Side-chain chemistry at the interface between a nanobody and a helical core-binding domain

A helical surface that mixes hydrocarbon with charge poses a problem for any binder: it must cover the nonpolar side chains without stripping water from polar groups that it cannot then satisfy. The site considered here, on a core-binding (CB) domain-containing protein from Bacillaceae, is of this kind, with leucine, isoleucine and alanine set among histidine, aspartate and lysine. The binder is a nanobody of 113 residues, numbered sequentially along its chain and not by an antibody scheme. None of the binders described has been made or assayed, and all structures and effects on binding are computed.

Target sequence: MNFHHAIDEFLLYLQVEKNYAANTLTGYAYDLKSLEQFLLAHNRPLDVSQLQTSTIRRFIQDQVLQHKISPKTVHRRISCLHSFSNFCLHEKLIETVYIHPSTLIINAFII

Starting nanobody sequence: QVQLQESGGGLVQPGGSLRLSCAASGTTVSGNSMGWYRQAPGKERELVASIYRVGVTYYAESVEGRFTISRDNVKNTLYLQMNSLKPEDTAMYYCRDGYSSSWGQGTQVTVSS

Folding the sequences together gives this model.
Amino acid sequence: MNFHHAIDEFLLYLQVEKNYAANTLTGYAYDLKSLEQFLLAHNRPLDVSQLQTSTIRRFIQDQVLQHKISPKTVHRRISCLHSFSNFCLHEKLIETVYIHPSTLIINAFII
Amino acid sequence: QVQLQESGGGLVQPGGSLRLSCAASGTTVSGNSMGWYRQAPGKERELVASIYRVGVTYYAESVEGRFTISRDNVKNTLYLQMNSLKPEDTAMYYCRDGYSSSWGQGTQVTVSS
């Protein structure tokens, strides 16, 4: 599924099914769009197939090294991506969740 | 089939304003996420702004506070209001339907004195 379409479905799900407030939905949108900016900058497909450990690891490395984001912001974005990946799994948009927050957090700060 | 027609680009002085339009057919601007992207010569395409069905908007840090994305469901048109334009905003601007992977032809925005 197209990455933009999947984000739109996810935000609608969070609003309708989980009753998330607009401010929370905005935060999630910004986290997911930061990944989209990374995919665009590296000429990668804008598709949920990019929800893979290798791709997400490189994204987190870019956020830390090039954008100098704080460890707290890194943890929040990893949590958001994990929640989004679980949504995509439950909707049968992907076959496996490759994003594991504890593994990604450790690896992002070791480099 | 989805068709997107960008318009409203042009030459403008620093500090000026432009309003870009994206007329859509074969899709609805309210029934999808919609976005504006730009590409300067020799650079990668970048996301400028997005609007989702839930009404949430996103803006790139470089344009936040200066640009506003909106839509008109009656005209089936997406807009980008660009204020306080800077030379670094010079690029080809594209609208995109979040449902399809298709791009429009783009509209050129040039900011120079």
């Amino acid at each position: 599924m197209n990455f933009h379409h999947a984000i739109d479905e996810f935000l609608l799900y969070l609003q309708v099914e989980k009753n998330y407030a607009a401010n929370t939905l905005t935060g999630y949108a910004y986290d997911l769009k930061s990944l989209e900016q990374f995919l665009l900058a590296h000429n990668r497909p804008l598709d949920v197939s990019q929800l893979q450990t290798s791709t997400i690891r490189r994204f987190i490395q870019d956020q830390v090294l090039q954008h100098k984001i704080s460890p707290k912001t890194v943890h929040r974005r990893i949590s958001c991506l994990h929640s989004f990946s679980n949504f995509c799994l439950h909707e049968k948009l992907i076959e496996t969740v490759y994003i594991h927050p504890s593994t990604l957090i450790i690896n992002a700060f070791i480099i | 089939q989805v068709q997107l027609q960008e318009s409203g680009g042009g030459l403008v002085q620093p500090g000026g304003s432009l309003r870009l339009s994206c007329a859509a057919s074969g899709t609805t601007v309210s029934g999808n996420s919609m976005g504006w992207y730009r590409q300067a010569p020799g650079k990668e395409r970048e996301l400028v702004a997005s609007i989702y069905r839930v009404g949430v908007t996103y803006y790139a840090e470089s344009v936040e506070g200066r640009f506003t994305i909106s839509r008109d469901n009656v005209k089936n048109t997406l807009y980008l209001q660009m204020n306080s334009l800077k030379p670094e905003d010079t690029a080809m601007y594209y609208c995109r339907d979040g449902y399809s992977s298709s791009w429009g032809q783009g509209t050129q925005v040039t900011v120079s004195s």

In the starting model, the nanobody's CDR2 loop lies across the site. Its Y52 rests against target I7, D8, L11 and K33, V54 against L11, L12 and Q15, V56 against L25 and T26, and Y58 against Y30 and K33, while R53 forms salt bridges with target D8 and E9. CDR3 meets the target's N-terminus, and framework residues add further contacts. Each mutant is compared with the template, meaning the best design up to that point, initially the starting nanobody.

After the CDR2 substitutions Y52R, V54S, V56R and Y58N, the binder is predicted to hold the target far more loosely than the template does. No reliable binding geometry emerges. Aromatic and aliphatic side chains that cover target I7, L11, L25 and Y30 all become polar or charged, which plausibly forfeits hydrophobic burial, although no single substitution can be blamed.

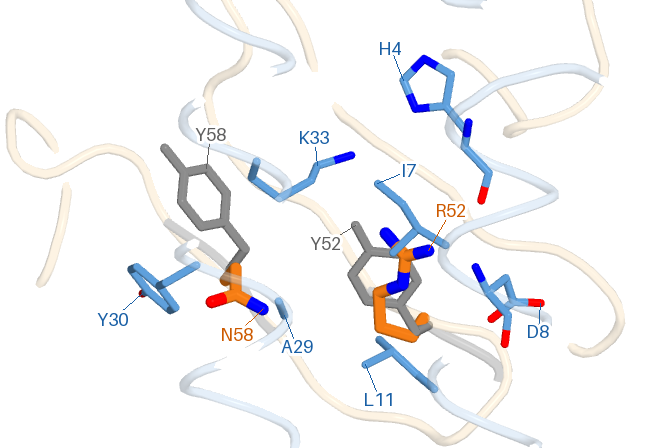
Y52R and Y58N are laid onto the template's pose, with old side chains in gray, new ones in orange, and target residues including I7, L11, Y30 and K33 in blue. Each close-up shows one of several predicted models, with close polar atoms joined by dashes; the text goes by what most predictions agree on, which may be fewer bonds.

In the presence of Y59T, predicted binding appears unaffected. This CDR2 position makes a backbone hydrogen bond with target Y30, which survives the change, so the aromatic ring seems dispensable. In CDR3, G98 loses its bond to target H5 as S101 gains one to N2.

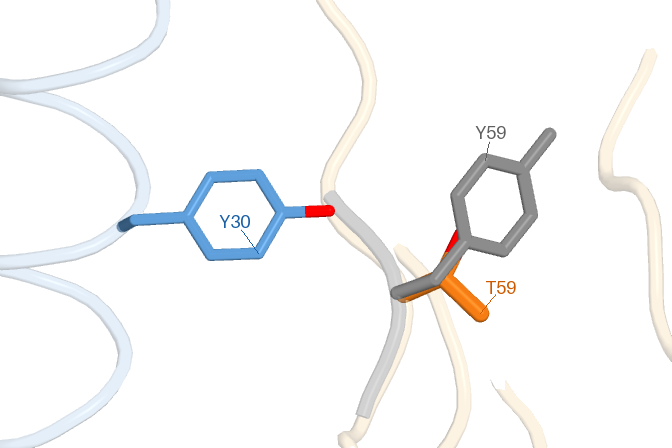
Y59T is shown beside target Y30.

Y59N is predicted to be about as good a binder as the template. The backbone bond to target Y30 again persists, and binder E64 adds a hydrogen bond to the same tyrosine without evident benefit. The starting design remains the template.

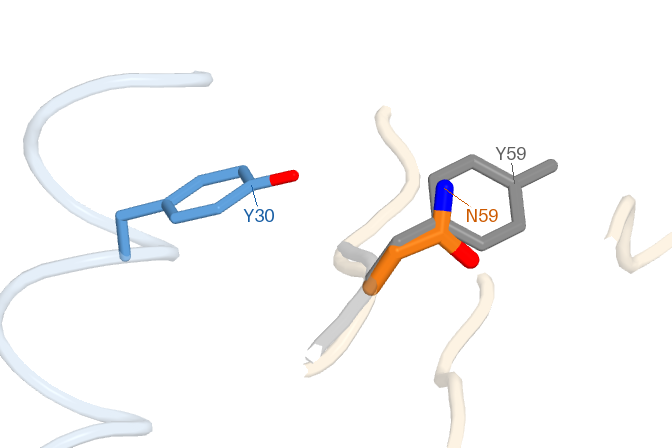
Y59N is shown with target Y30.

The model suggests that S33H, Y52K, R53K and T57S together severely hinder recognition of the target. The complex cannot be placed with confidence. In the template, binder S33 and R53 engage target D8, while T57 only grazes the surface. A lysine replacing Y52 near target L11 and K33 is a reasonable suspect, being charged and poor at covering hydrocarbon, but its effect is not isolated.

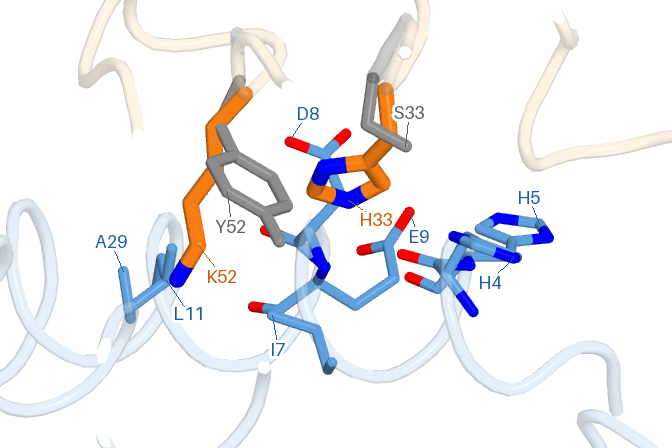
Y52K and S33H are superimposed on the template's pose near target H4, I7, D8 and L11.

Carrying Y59T and Y99T, the binder is expected to perform like the template. Position 59 keeps its backbone bond to target Y30. In CDR3, the threonine at 99 hardly reaches target H5, against which the tyrosine lay, and G98 loses its bond to that histidine. These contacts apparently contribute little here.

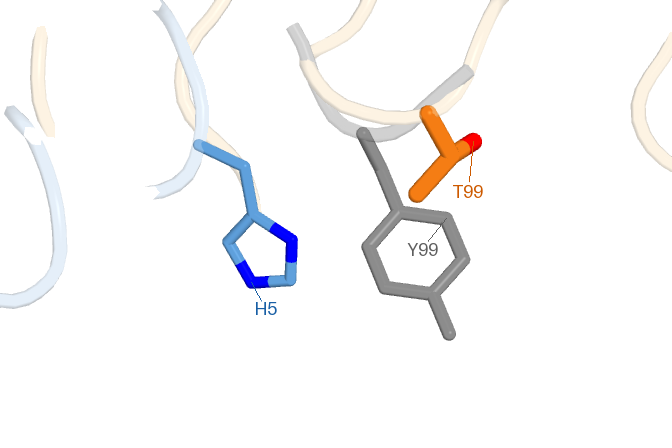
Y99T is shown next to target H5.

If V54S, V56R, G98W and S100Y are made, the binder is predicted to bind far worse. No dependable complex results. The valines no longer offer nonpolar surfaces to target L11, L12 and L25, and bulky rings arrive where CDR3 bonded through its backbone to target H5 and N2. Either lost burial or crowding could be responsible.

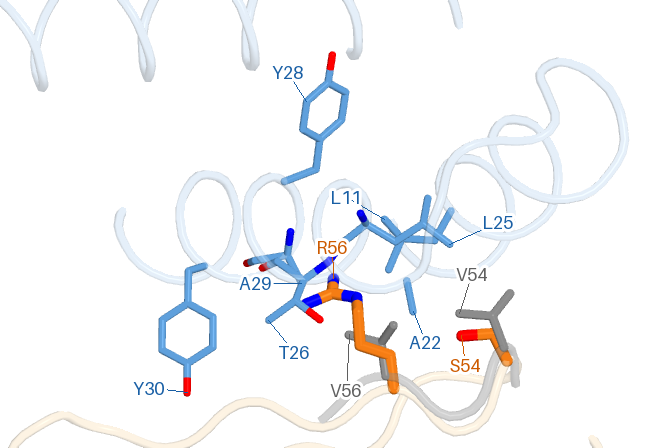
V56R and V54S are laid onto the template's pose beside target L11, A22, L25 and T26.

After Y58D, the modelled binder holds the target more tightly than the template does. The aspartate lies against target Y30 and K33, as the tyrosine did, and its charge may suit the lysine, though no salt bridge appears. Binder Y52 meanwhile leaves target K33 and settles against A29, and S33 gains a backbone bond to target D8. A smaller residue at 58 may therefore let its neighbor seat better. This mutant becomes the template.

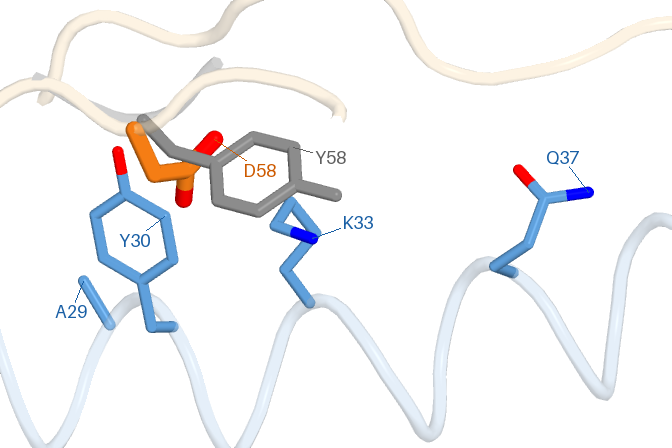
Y58D is shown among target A29, Y30, K33 and Q37.

In the presence of S33T, R53D, D58F and G98H, computed binding is greatly diminished. The model finds no convincing placement. R53D replaces a salt bridge to target E9 with a like charge beside D8 and E9, and D58F returns a ring to the space by Y30. Both could be costly, as could enlarging binder S33 and G98 near target H4.

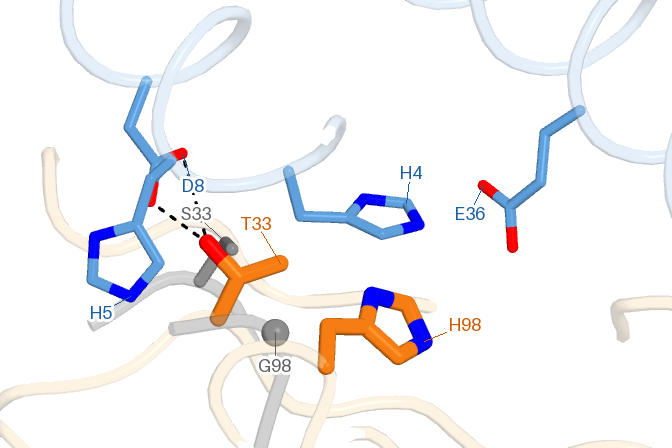
G98H and S33T are shown near target H4, H5, D8 and E36.

On the D58 template, Y59T is predicted to give an equally good binder. The threonine keeps the backbone bond to target Y30 and adds hydrogen bonds to Y30 and K33, while framework L47 loses its bond to target Q37. The substitution is not retained.

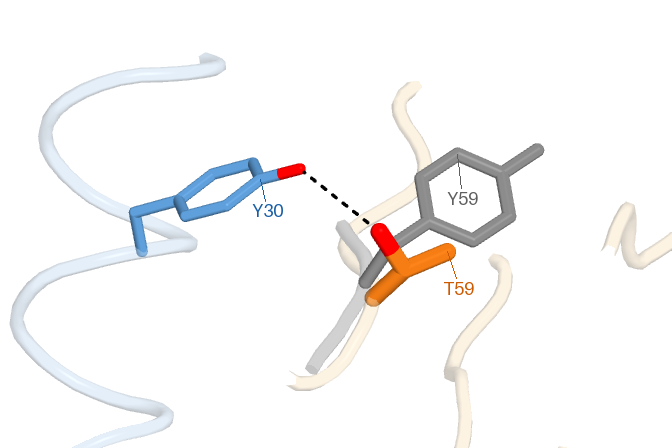
Y59T is shown against target Y30.

The model suggests that Y52F strongly hinders recognition. The ring still meets target H4, I7 and L11, but exchanges A29 for D8, and binder Y59 and E64 both lose their hydrogen bonds to target Y30. The deleted hydroxyl has no identified hydrogen bond in this template, so the contacts do not fully explain so large a penalty.

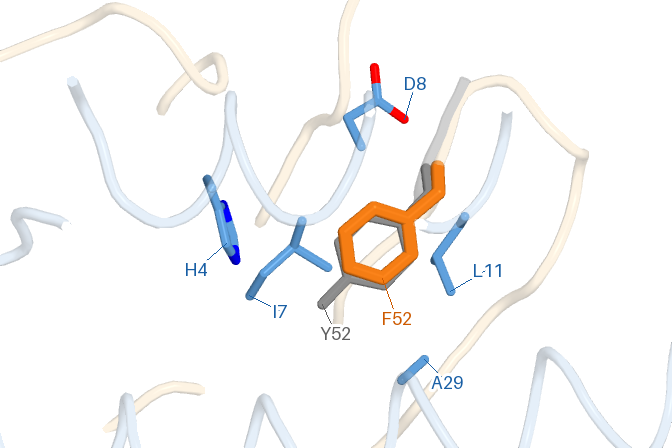
Y52F is shown among target H4, I7, D8, L11 and A29.

With S33T alone, the binder is expected to underperform the template. This CDR1 residue keeps its backbone bond to target D8, but its other hydrogen bond moves from H4 to D8. Farther away, binder V56 loses contact with target L25 and T26. The added methyl group may tilt the binder enough to lift that end of CDR2.

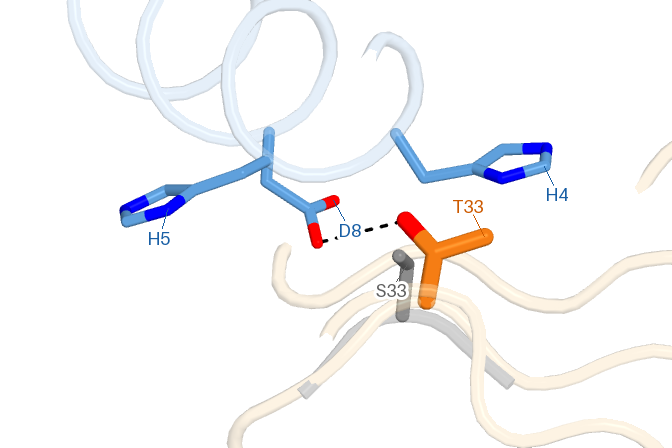
S33T is shown beside target H4, H5 and D8.

If D58I and S100D are made, the binder is predicted to bind better. Isoleucine retains the contacts with target Y30 and K33 and extends them to A29, offering hydrocarbon to a ring, a lysine stem and a methyl group. Position 100 only brushes target N2 before and after. The contacts thus point to I58, although the substitutions are not separated, and both pass into the new template.

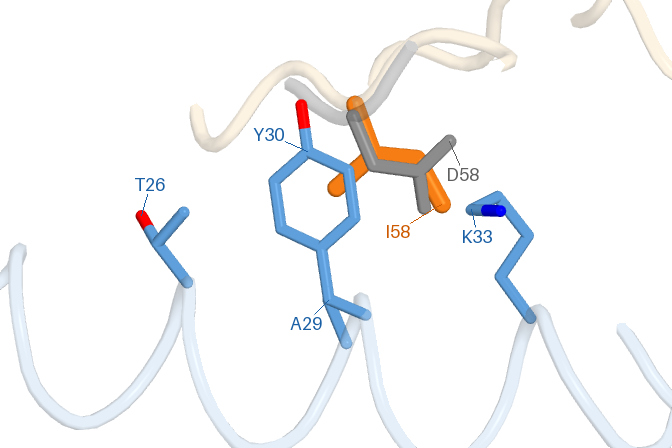
D58I is shown with target T26, A29, Y30 and K33.

After I58K and R96N, the binder is predicted to hold the target much more loosely. No credible arrangement is found. Lysine would bring a positive charge to the patch formed by target A29, Y30 and K33, where repulsion is likely. R96 in CDR3 scarcely reaches target L46, but it may support its own loop and cannot be excluded as a cause.

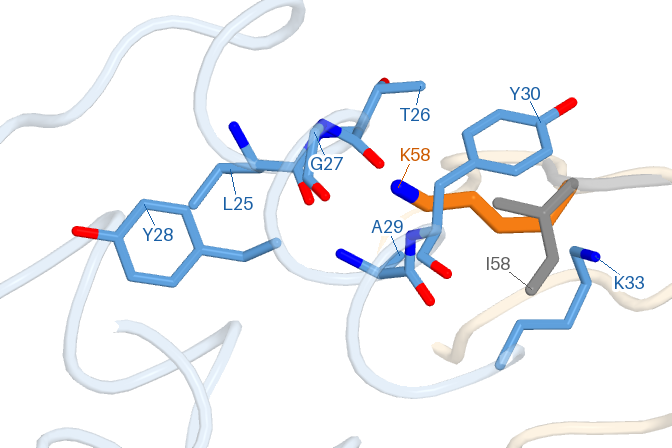
I58K is laid onto the template's pose near target T26, A29, Y30 and K33.

In the presence of Y52F and Y99P, predicted binding appears unchanged. The binder shifts on the target, however. F52 keeps the contacts with target I7, L11 and A29 and adds K33, while position 99 leaves N2, H5 and D8 for H4, E36 and L46. Framework Y37 loses its hydrogen bonds to target H4 and E36. The cost of Y52F evidently depends on context, whether that is the proline or the different template. Neither substitution is kept.

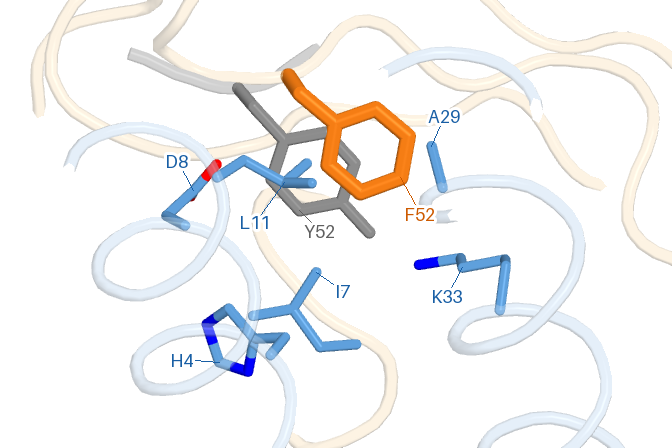
Y52F is shown with target I7, L11, A29 and K33 among its neighbors.

The reversion I58Y is predicted to be a far worse binder than the template. Tyrosine meets target Y30 and K33 but not A29. Binder Y52 returns to target K33 and S33 loses its backbone bond to target D8, undoing changes that accompanied Y58D. This single substitution supports the inference that a large ring at 58 forces a poorer fit on the surrounding residues.

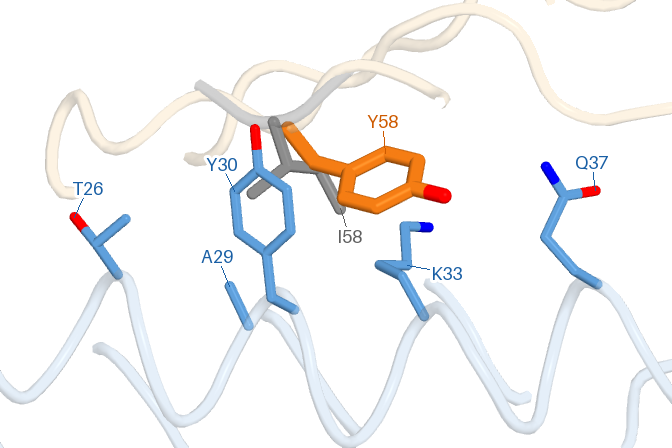
I58Y is shown among target T26, A29, Y30, K33 and Q37.

The model suggests that R53P, T57W, Y59T and G98K together enhance recognition. P53 rests against target D8 but gives up the arginine's backbone bond to it, the salt bridge with E9 and the contact with L12. W57 only skims target T26, T59 bonds through its backbone to Y30 and K33, and K98 now lies against H4. Binder V54 gains a backbone bond to target Q15 and V56 reaches A22, while framework Y37 loses its bonds to H4 and E36. Proline may stiffen CDR2 in a useful shape, but the gain belongs to the group, which is carried forward whole.

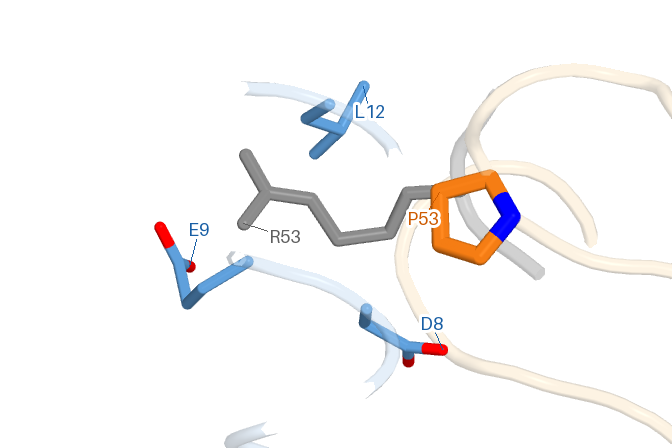
R53P is shown beside target D8, E9 and L12.

Bearing Y52R and V54S, the binder is expected to fall far short of the template. The model again yields no trustworthy complex. These positions jointly cover target I7, L11, L12 and A29, and neither a guanidinium group nor a short alcohol is well suited to that surface. This pair narrows the likely hydrophobic requirement to 52 and 54 without distinguishing between them.

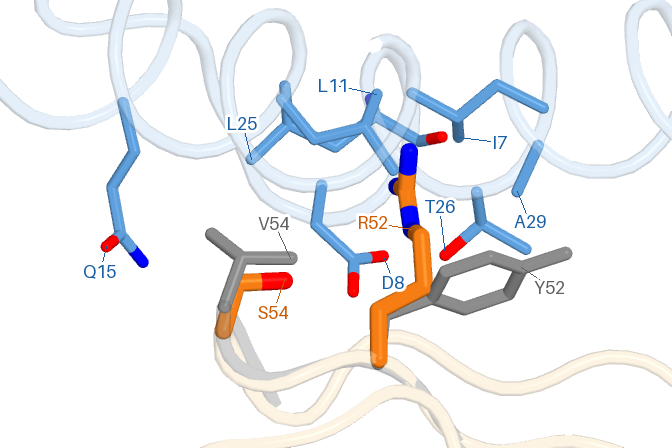
Y52R and V54S are superimposed on the template's pose near target I7, L11, Q15 and A29.

If Y99H is made, the binder is predicted to bind about equally well. Histidine preserves the contacts with target H4 and H5 and the hydrogen bond to D8, although it no longer lies closely against that aspartate. A smaller polar ring seems sufficient here, and the template keeps Y99.

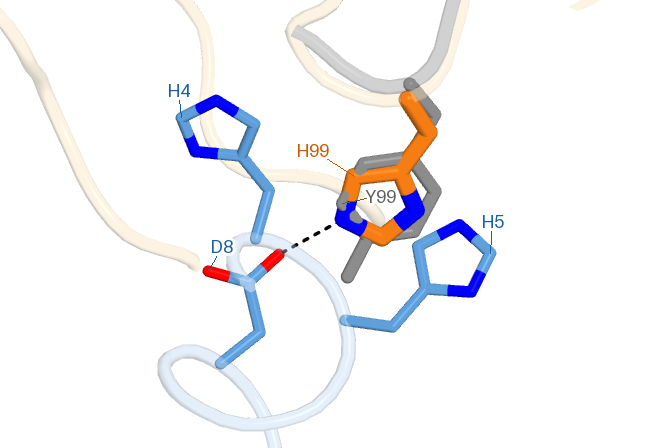
Y99H is shown with target H4, H5 and D8.

After N32R, Y52H, V54I and Y99F, the binder is predicted to hold the target far more loosely. Its position on the target becomes uncertain. Histidine offers target I7 and L11 a smaller, more polar ring, isoleucine may crowd L12 and Q15, and phenylalanine cannot hydrogen bond to D8. Binder N32 lies at the margin of the interface. The individual effects remain unresolved.

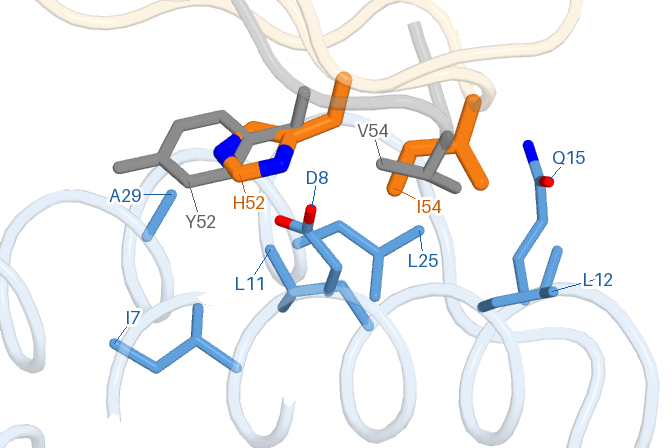
V54I and Y52H are laid onto the template's pose near target I7, L11, L12 and Q15.

The best design overall carries R53P, T57W, Y58I, Y59T, G98K and S100D relative to the start. It is predicted to bind far better than the starting nanobody, and its interface is modelled with confidence.

Final nanobody sequence: QVQLQESGGGLVQPGGSLRLSCAASGTTVSGNSMGWYRQAPGKERELVASIYPVGVWITAESVEGRFTISRDNVKNTLYLQMNSLKPEDTAMYYCRDKYDSSWGQGTQVTVSS

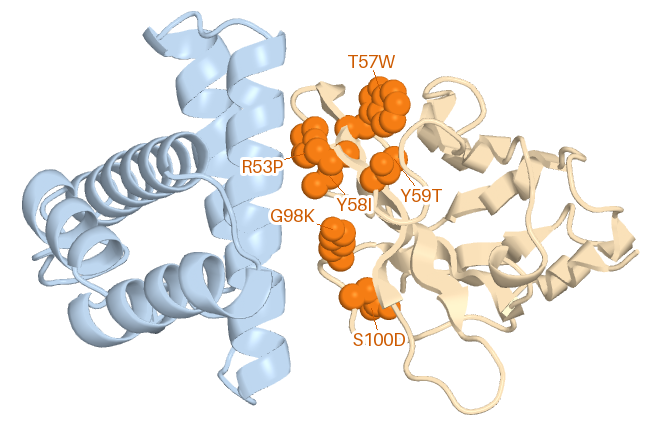
The final complex is shown with the target in pale blue, the binder in pale orange, and side chains that differ from the start as orange spheres.

The predictions favor a binder whose CDR2 presents a closely fitted, largely nonpolar face to this target. Tyrosine is the safest choice at 52, over target I7, L11 and A29, with phenylalanine tolerated in only one setting. Valines suit 54, against L11, L12 and Q15, and 56, against A22, L25 and T26. Position 58 prefers something smaller than tyrosine beside A29, Y30 and K33, with isoleucine present in the best design and aspartate also an improvement. At the polar edge, serine is preferred to threonine at binder position 33, by target D8.

Position 59 appears to work through its backbone, position 99 accepts several side chains, and the salt bridges of R53 can be given up, at least alongside other changes. The predictions argue against tyrosine at 58 and, less directly because these substitutions occur only in combinations, against positive charge at 52, 56 or 58 and serine at 54.